The target is a response regulator from Telluribacter, or possibly one domain of it. Its binding site is made mostly of loops, along with short stretches of helix, and combines a nonpolar, proline-rich patch with polar and acidic residues.

Target sequence: MLNNVLVIDDDETSIFVTKHRIIKSGFAKNVLSFTYSHQAISYLEQLPSLTDAAPDMIFLDLNMPFMNGWKFLDLFTQHFLPRFPTTTVCILSSLIPSEEVKSTIPPYVIAFINKPLSTPDLEALINHENLESYFRSTSSNLQG

Starting binder, a 112-residue nanobody (VHH): EVQLVESGGGLVQAGGSLRLSCVASGITGPLLHTAWYRQPPGNERDWVATILSKLTYSADSVKGRFTVSRDNAKNTLYLQMNSLEPEDTATYYCWDKIYDIWGQGTLVTVSS

Structure prediction before any mutation:
């Protein structure tokens, strides 16, 4: 189970659905949400480097006013990746980027999911090999 | 308890190569969320590279020259450093997120 997840999305209904499904599925213990990516940036700026309060995953909408998800990724790579080197990102968007665009996305972006976040999407994330350490015993218990 | 121990540091000429090792002991599974850091003399500790289960990525300053890898059978992380430059002179540390532990570091000195 992840400890800390951020949800960055300008749609309050999308945030509510996403947070509810994350908690109910047992994917994460704590979920913080921001309707503006600037607010998420300000939150991250206040955290110490390598803190256990750092996000394990960020669910990131691409289409947001003022500072879109692409700009958020640029800032994350430049200013936060050195301080939170194991944080991963799941893009949660109404449109999946083309394969050409995907090849230019930072490597810590491990998933692209169409909104709304579904139970099968969360099951795929729980079984994601780069999240294995958070769910290490789950593969032997899948029959249950 | 859980410990990380780095090794493989030393003196090397510019353009040379070194391979650093980080050996984990007292763990109950493979290291799946780890990073390499370095601290140049008189400077702050800088992020070098991250290794997850299958995913690796590194700082722009070392991209294409440094490669991270893992041998789960030996509970060992590697940092292969090629085309070394004097600016790579630092004490190199490994860090694990899950156990929240650091190694004691290994010194790399790159002479011009």
């Amino acid at each position: 189970m992840l400890n800390n997840v951020l949800v960055i999305d300008d749609d309050e209904t999308s945030i509510f659905v996403t947070k509810h499904r994350i908690i109910k599925s047992g994917f994460a213990k704590n979920v913080l949400s921001f309707t503006y990516s600037h607010q998420a940036i300000s939150y991250l700026e206040q955290l110490p480097s390598l803190t256990d309060a750092a996000p394990d995953m960020i669910f990131l909408d691409l289409n947001m006013p003022f500072m879109n998800g692409w700009k958020f990724l640029d800032l994350f790579t430049q200013h936060f990746l050195p301080r939170f080197p194991t944080t991963t990102v799941c893009i949660l968007s109404s449109l999946i980027p083309s394969e050409e665009v995907k090849s230019t996305i930072p490597p810590y972006v491990i998933a692209f999911i169409n909104k709304p976040l579904s139970t099968p999407d969360l099951e795929a994330l729980i079984n994601h090999e780069n999240l294995e350490s958070y769910f290490r015993s789950t593969s032997s218990n899948l029959q249950g | 308890e859980v410990q990380l121990v780095e090794s493989g540091g030393g003196l090397v000429q510019a353009g040379g190569s070194l391979r650093l090792s980080c050996v984990a002991s007292g763990i109950t599974g493979p290291l799946l969320h780890t990073a390499w850091y370095r601290q140049p003399p008189g400077n702050e500790r800088d992020w070098v590279a991250t290794i997850l289960s299958k995913l690796t990525y590194s700082a722009d300053s070392v991209k294409g020259r440094f490669t991270v890898s893992r041998d789960n059978a030996k509970n060992t992380l590697y940092l292969q450093m090629n085309s070394l430059e004097p600016e790579d002179t630092a004490t190199y540390y490994c860090w694990d997120k899950i156990y929240d532990i650091w190694g004691q570091g290994t010194l790399v000195t790159v002479s011009s």

All structures and outcomes were computed rather than measured, with each change judged by how a predictive model rated the interface. Residues are numbered sequentially along each chain, not by an antibody scheme.

In the starting model, the binder's framework residues Tyr37, Trp47 and Trp102, together with Trp95 of CDR3, covered the target's Leu50, Leu81, Pro82 and Pro85. CDR2 ran from target Pro107 and Tyr108 to Glu129 and Asn130, while CDR1 met Ser133 and Tyr134. Each variant was built on the current lead, initially this design, and compared with it.

## Variant 1: T34R and K54R

With T34R in CDR1 and K54R in CDR2, predicted binding was much weaker. Thr34 had only grazed target Thr86, and Arg34 found no stable partner. Arg54 kept the lysine's contacts with target Glu129 and Asn130 and added a salt bridge to Glu129, while binder His33 lost its hydrogen bond to the Asn130 backbone. Arginine may have been too bulky at 34, though neither substitution was tested alone.

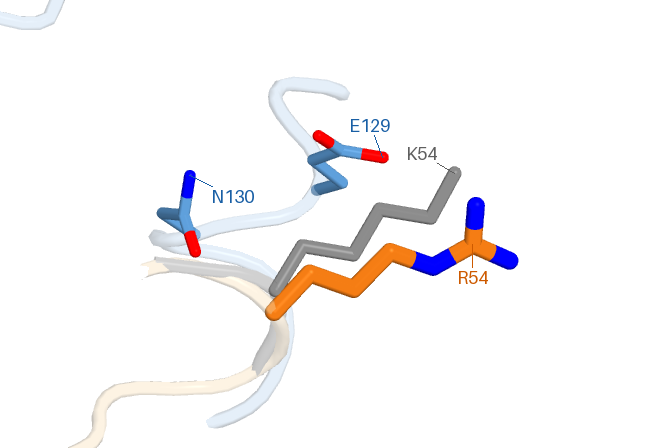
K54R beside target Glu129 and Asn130, with the old side chain in gray, the new one in orange and target residues in blue. Here and below, any dashes link polar atoms that lie close in one sampled model; the description keeps to bonds found in a majority of the models.

## Variant 2: W95H

The CDR3 substitution W95H was predicted to impair binding severely. Trp95 had rested against target Leu50 and Pro85, whereas the smaller, more polar histidine made no lasting contact. Binder His33, Ala35 and Tyr37 also lost contacts, with target Thr86, Pro85 and the Pro82 backbone respectively. This suggests that the tryptophan helped seat its neighbors too.

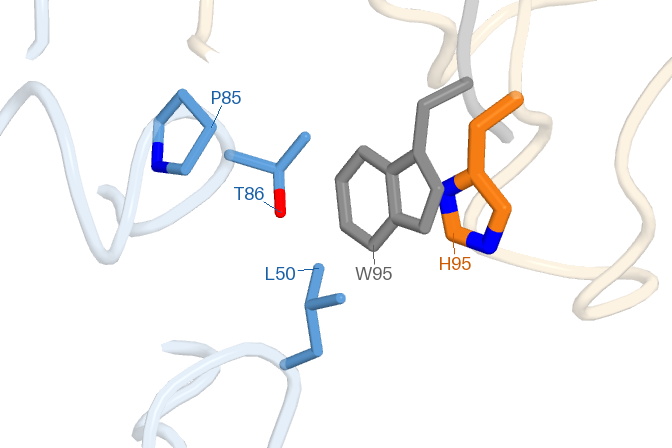
W95H with target Leu50, Pro85 and Thr86.

## Variant 3: Y57V and K97Y

Pairing Y57V in CDR2 with K97Y in CDR3 put the design far behind in the prediction. Tyr57 had touched target Leu81, Pro107 and Tyr108 and hydrogen-bonded to the Pro85 backbone. Lys97 had lain against target Thr86 and formed a salt bridge with Asp56. The variant could not be placed reliably, so the cost could not be divided between the smaller side chain and the lost charge.

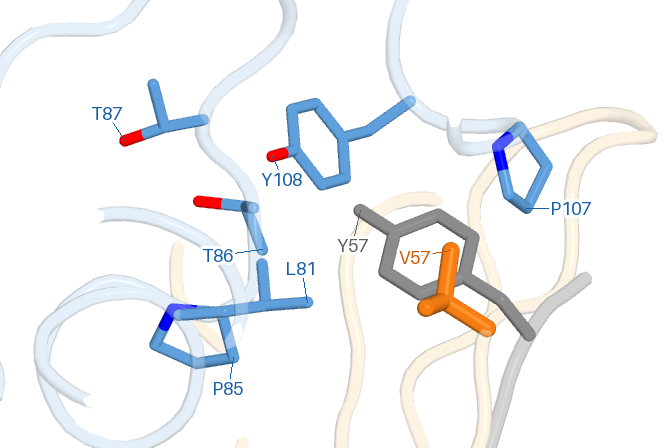
Y57V with target Leu81, Pro85, Pro107 and Tyr108.

## Variant 4: W95L

W95L made the modelled interaction much weaker, and no dependable complex emerged. Leucine is hydrophobic but lacks the broad, flat ring that had spanned target Leu50 and Pro85. Taken with the histidine result, this implied that size and shape mattered at this CDR3 position.

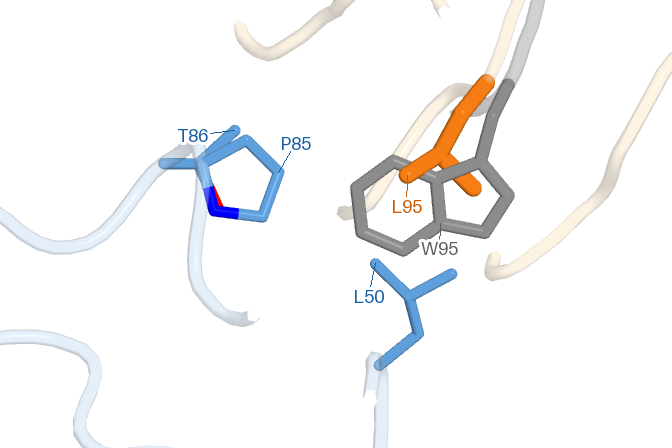
W95L near target Leu50, Pro85 and Thr86.

## Variant 5: L52D and I98W

The variant carrying L52D in CDR2 and I98W in CDR3 came out far behind in the prediction, with an uncertain binding orientation. Binder Leu52 had sat against target Thr86 and Asn130, and Ile98 against Ser133 and Tyr134. Burying a carboxylate at the first position or fitting a large ring at the second could each have been costly.

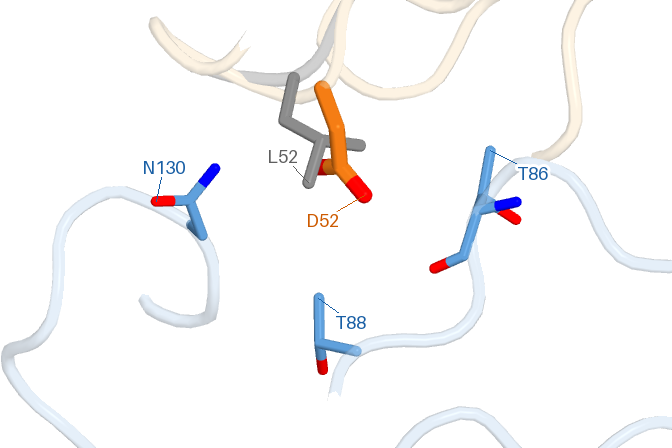
L52D among target Thr86, Thr88 and Asn130.

## Variant 6: T34D and W95F

After T34D in CDR1 and W95F in CDR3, predicted binding fell sharply and the binder had no well-defined position. Phenylalanine kept an aromatic ring where tryptophan had covered target Leu50 and Pro85, but a smaller one. That fitted the earlier results at 95, although the new charge at 34, near target Thr86, may also have contributed.

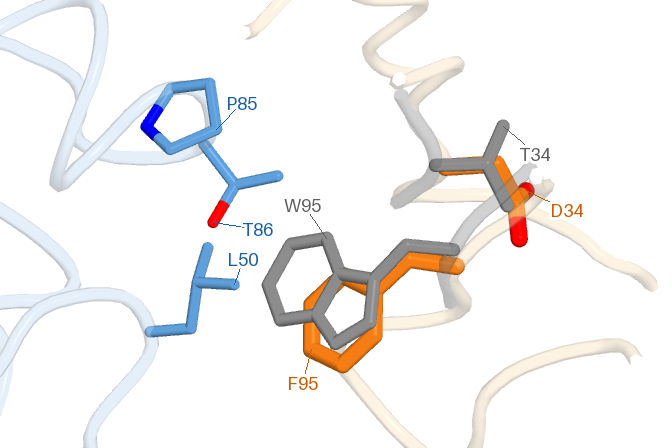
W95F and T34D with target Leu50, Pro85 and Thr86.

## Variant 7: L32H and Y57I

Together, L32H in CDR1 and Y57I in CDR2 strengthened the modelled interaction, and this variant became the current lead. His32 kept the leucine's contact with target Ser133 but not Glu132. Ile57 stayed against target Pro107 and Tyr108, giving up Leu81 and the hydrogen bond to Pro85. Binder His33 also lost its bond to the Asn130 backbone. These losses did not explain the gain, but they showed that tyrosine was not essential at 57.

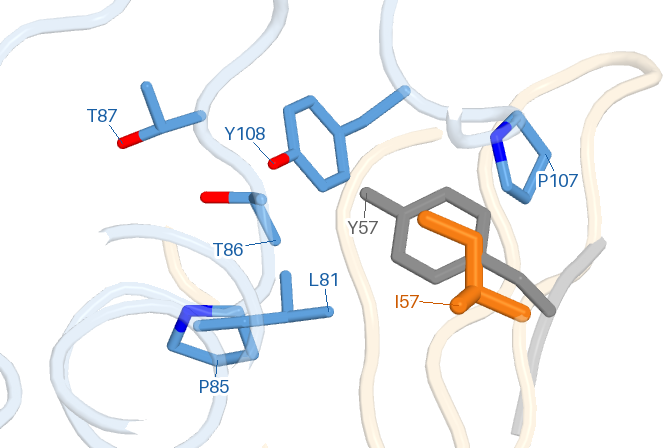
Y57I alongside target Leu81, Pro85, Pro107 and Tyr108.

## Variant 8: T50S and L55V

With T50S and L55V, both in CDR2, the nanobody was predicted to bind far more weakly. Ser50 still hydrogen-bonded to the target's Pro85 backbone but, lacking threonine's methyl group, no longer touched Thr86. Val55 retained target Pro107 and lost the backbone hydrogen bond to Asn130. Binder Leu52, Ile57 and Trp95 also shed contacts, and new CDR1 bonds to target Glu132 and Asn130 evidently did not compensate.

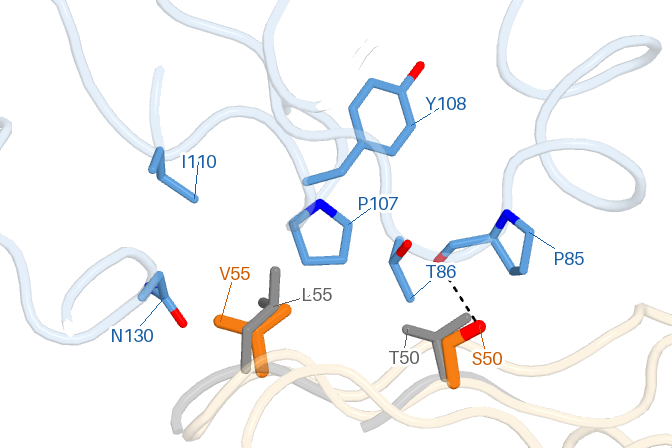
L55V and T50S with target Pro85, Thr86, Pro107 and Asn130.

## Variant 9: D100L

The CDR3 substitution D100L was predicted to improve binding and was carried forward. Binder Asp100 had sat close to target Asp52, placing like charges together, and Leu100 packed against that aspartate instead. Because this was the only substitution, the gain belonged to it, most plausibly through relief of repulsion along with some added packing.

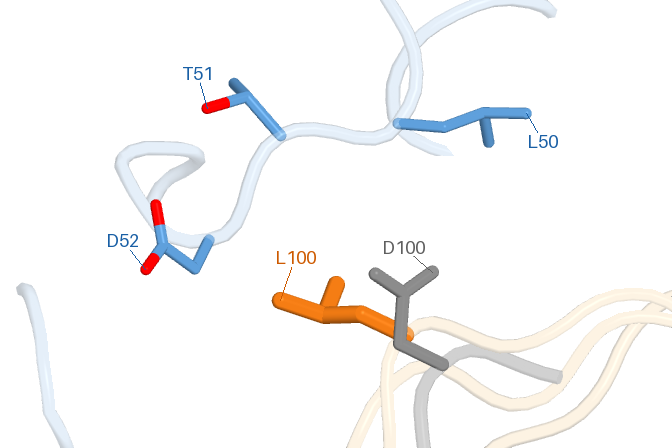
D100L next to target Leu50, Thr51 and Asp52.

## Variant 10: L52I and L55P

Combining L52I and L55P in CDR2 left predicted binding much weaker. Ile52 still met target Asn130 but traded Thr86 for Thr88. Pro55 touched target Pro107 and Asn130 without the backbone hydrogen bond to the latter. Binder His33, Ser53 and Ile57 gained contacts, but Trp95 came off target Pro85. Branched isoleucine and rigid proline may have shifted how the loop sat.

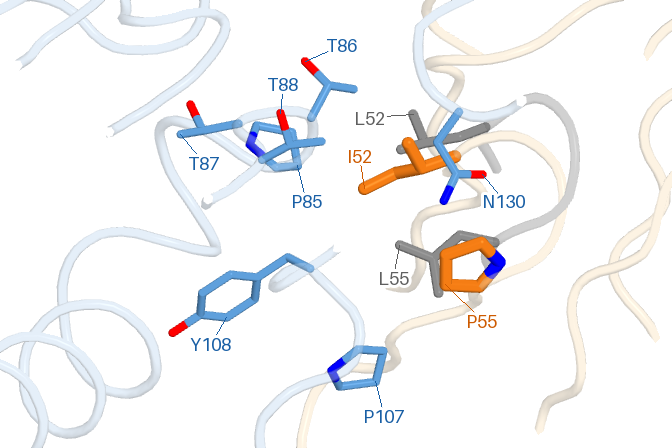
L52I and L55P with target Thr86, Thr88, Pro107 and Asn130.

## Variant 11: T28L, A35M and T50Y

T28L and A35M in CDR1, with T50Y in CDR2, greatly weakened the modelled interaction and left no credible docking arrangement. Thr28 had merely brushed target Thr138, but Ala35 and Thr50 had both sat directly against target Pro85. Large side chains there probably crowded the proline, and tyrosine was unlikely to reproduce Thr50's hydrogen bond to its backbone.

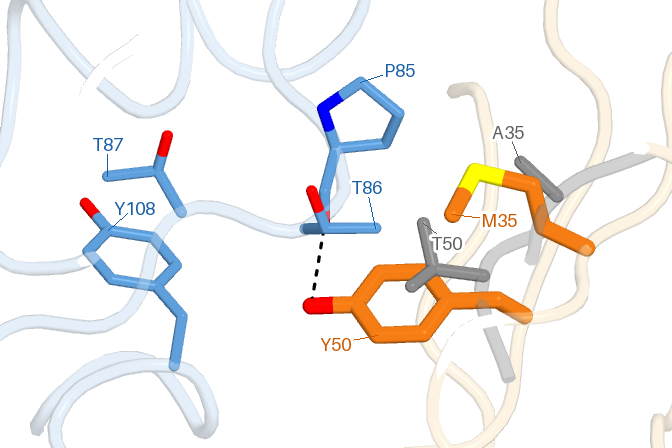
T50Y and A35M around target Pro85, Thr86 and Tyr108.

## Variant 12: H33Y, I57M and L100H

H33Y, I57M and L100H, one in each CDR, left predicted binding about level, so the current lead stayed. Tyr33 packed against target Ser133 and Tyr134 and bonded to the Asn130 backbone, but lost the histidine's Thr86 contact and Ser133 bond. Met57 added target Leu81, and His100 hydrogen-bonded to target Asp52. Binder His32 gained a bond to Ser133, while Thr50 slipped off Thr86. These positions appeared tolerant, though gains and losses may have cancelled.

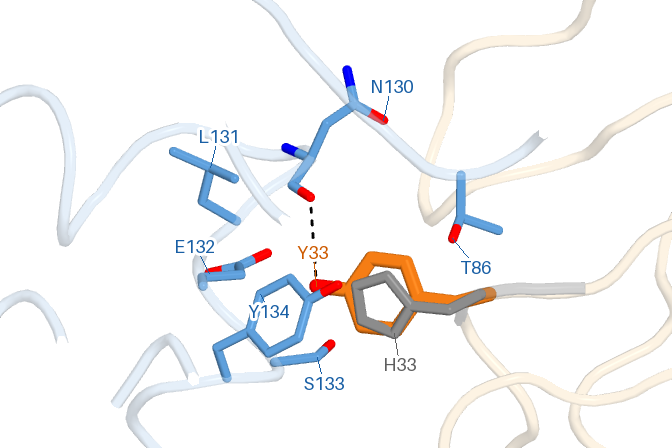
H33Y with target Thr86, Asn130, Ser133 and Tyr134.

## Variant 13: H33A, T50S and L55Q

The combination of H33A in CDR1 with T50S and L55Q in CDR2 was predicted to bind much more weakly. Ala33 lost the histidine's hold on target Thr86, Ser133 and Tyr134, and Ser50 only skimmed Pro85. Gln55 kept target Pro107 but not the backbone bond to Asn130. Despite some new CDR2 contacts, binder Tyr37 and Lys54 lost their bonds to target Pro82 and Asn130, suggesting that the whole binder had shifted.

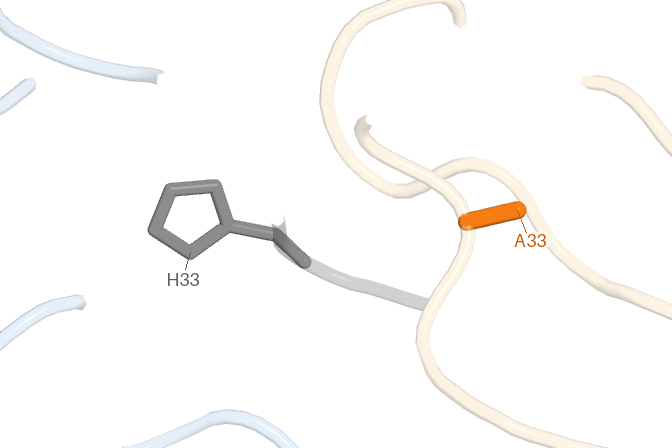
H33A, with the old binder laid onto the new pose and no target residue close enough to be drawn.

## Variant 14: H32V, T50D and L52M

Introducing H32V in CDR1 and T50D and L52M in CDR2 caused a large drop in predicted binding, with no trustworthy model of the complex. The replaced residues had contacted target Ser133, Pro85, Thr86 and Asn130. Asp50 was a plausible culprit, since a carboxylate cannot donate a hydrogen bond to a backbone carbonyl and is poorly suited to packing against proline.

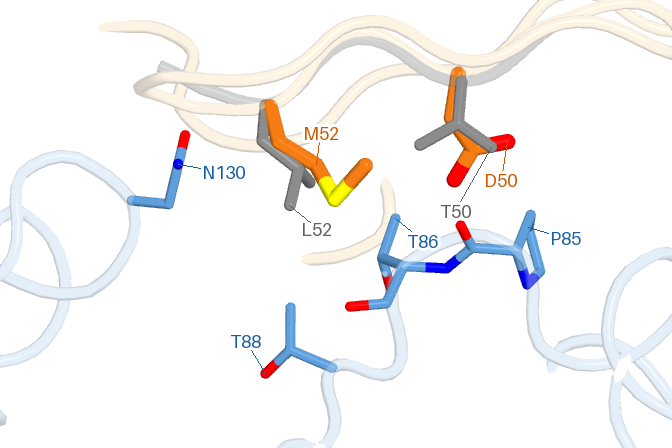
L52M and T50D with target Pro85, Thr86, Thr88 and Asn130, with the variant laid onto the earlier design's pose.

## Variant 15: T34Q and L55Y

For T34Q in CDR1 with L55Y in CDR2, the modelled interaction was far weaker and the binder's placement was unresolved. Both side chains grew, one near target Thr86 and the other where leucine had touched Pro107 and bonded through its backbone to Asn130. Either might have been too large for its space.

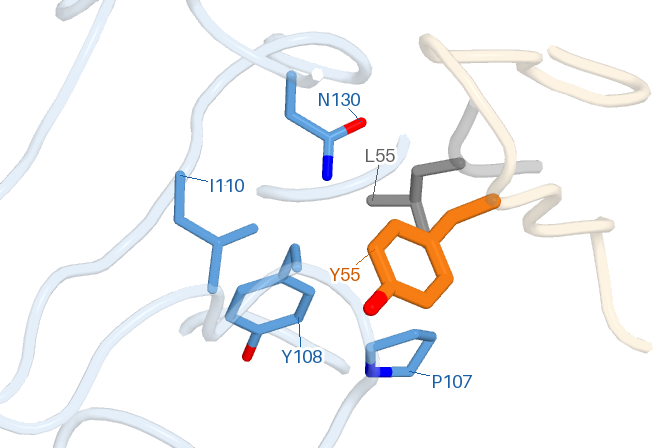
L55Y near target Pro107, Tyr108, Ile110 and Asn130.

## Variant 16: L55P, I98R and L100F

L55P in CDR2, joined by I98R and L100F in CDR3, finished far behind in the prediction. Pro55 again lacked the backbone hydrogen bond to target Asn130. Arg98 made no persistent contact where isoleucine had by now only grazed target Tyr134, and Phe100 kept the packing against target Asp52. Binder His33 exchanged its Ser133 bond for one to Asn130, Ser53 gained packing, and Thr50 and Leu52 lost some. The repeated loss at 55 pointed to a disturbed CDR2, without isolating the cause.

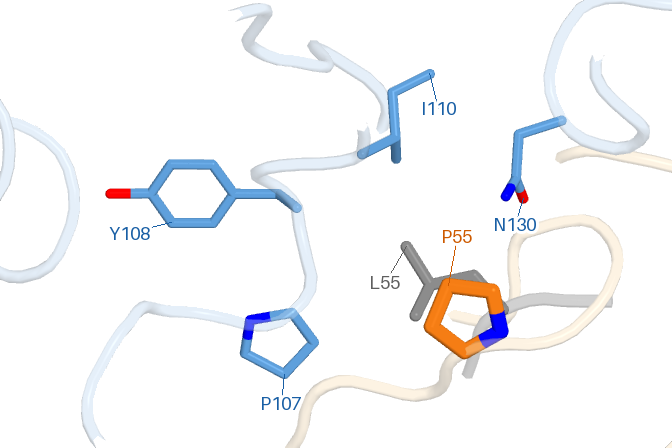
L55P with target Pro107, Tyr108, Ile110 and Asn130.

## Variant 17: H33R, T34N and I98D

With H33R and T34N in CDR1 and I98D in CDR3, predicted binding was stronger, and this variant became the current lead. Arg33 reproduced the histidine's packing against target Thr86 and Tyr134 and its hydrogen bond to Ser133. Asn34 remained only marginally in touch with Thr86, and Asp98 had no regular partner on the target. The nearly unchanged contacts did not account for the improvement, and no single substitution could be credited.

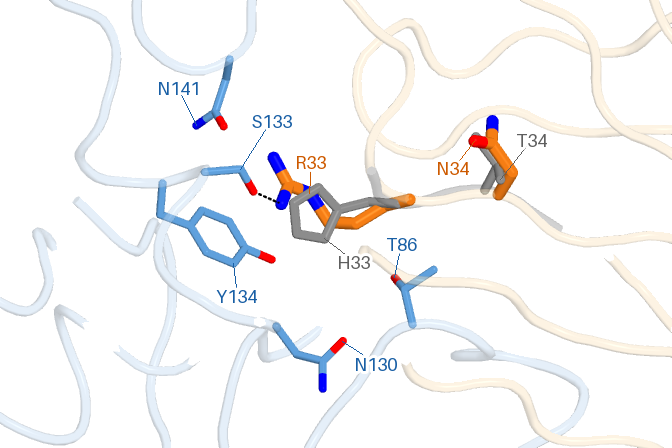
H33R and T34N with target Thr86, Asn130, Ser133 and Tyr134.

## Variant 18: K97R

K97R in CDR3 made essentially no difference to predicted binding and was not kept. In the current lead, Lys97 simply lay against target Thr86. Arg97 retained that contact, formed a salt bridge with target Asp56 and hydrogen-bonded to the backbones of Asp52 and Ala54. The cost of desolvating and ordering the arginine may have offset these additions.

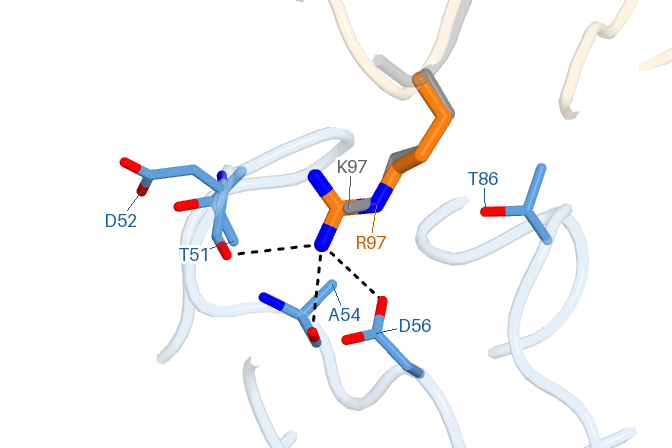
K97R with target Asp52, Ala54, Asp56 and Thr86.

## The final design

Variant 17 was the best overall, carrying L32H, H33R, T34N, Y57I, I98D and D100L. Its interface was modelled with confidence, and its predicted binding was far stronger than that of the starting design.

Final sequence: EVQLVESGGGLVQAGGSLRLSCVASGITGPLHRNAWYRQPPGNERDWVATILSKLTISADSVKGRFTVSRDNAKNTLYLQMNSLEPEDTATYYCWDKDYLIWGQGTLVTVSS

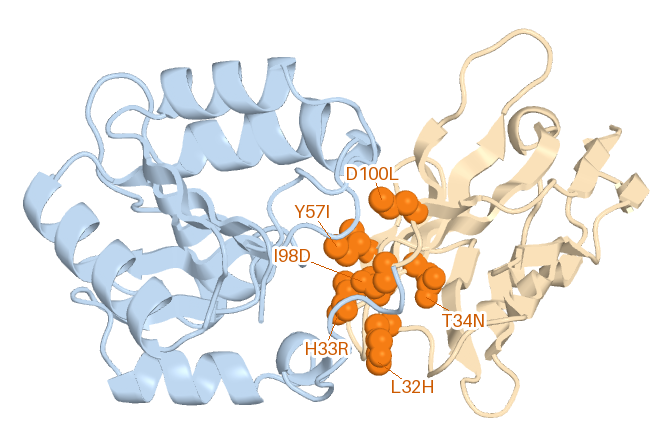
The whole final complex, with the target in pale blue, the binder in pale orange and side chains that differ from the start as orange spheres.

## What the predictions favored

The predictions favored a broad aromatic surface over target Leu50, Leu81, Pro82 and Pro85. Trp95 was the clearest requirement, accompanied by the untested framework residues Tyr37, Trp47 and Trp102. Beside Pro85, the better designs kept a small Ala35 and a Thr50 that supplied both a hydroxyl and a methyl group.

In CDR2, they retained Leu52, Leu55 and the hydrogen bonds from binder residues 53 to 55 to target Glu129 and Asn130. Every replacement at 50, 52 or 55 fared badly, though always alongside other substitutions. Position 57 accepted isoleucine, methionine or tyrosine against target Pro107 and Tyr108.

Position 33 suited a sizeable hydrogen-bonding side chain reaching target Ser133 and Tyr134, and position 34 a compact, neutral one. Near the acidic loop bearing target Asp52 and Asp56, the predictions favored an uncharged residue at 100 and were equally content with lysine or arginine at 97.

They argued against shrinking Trp95, crowding Pro85, disturbing the CDR2 backbone bonds or placing an acid beside target Asp52. Extra salt bridges and hydrogen bonds did not by themselves signal stronger predicted binding.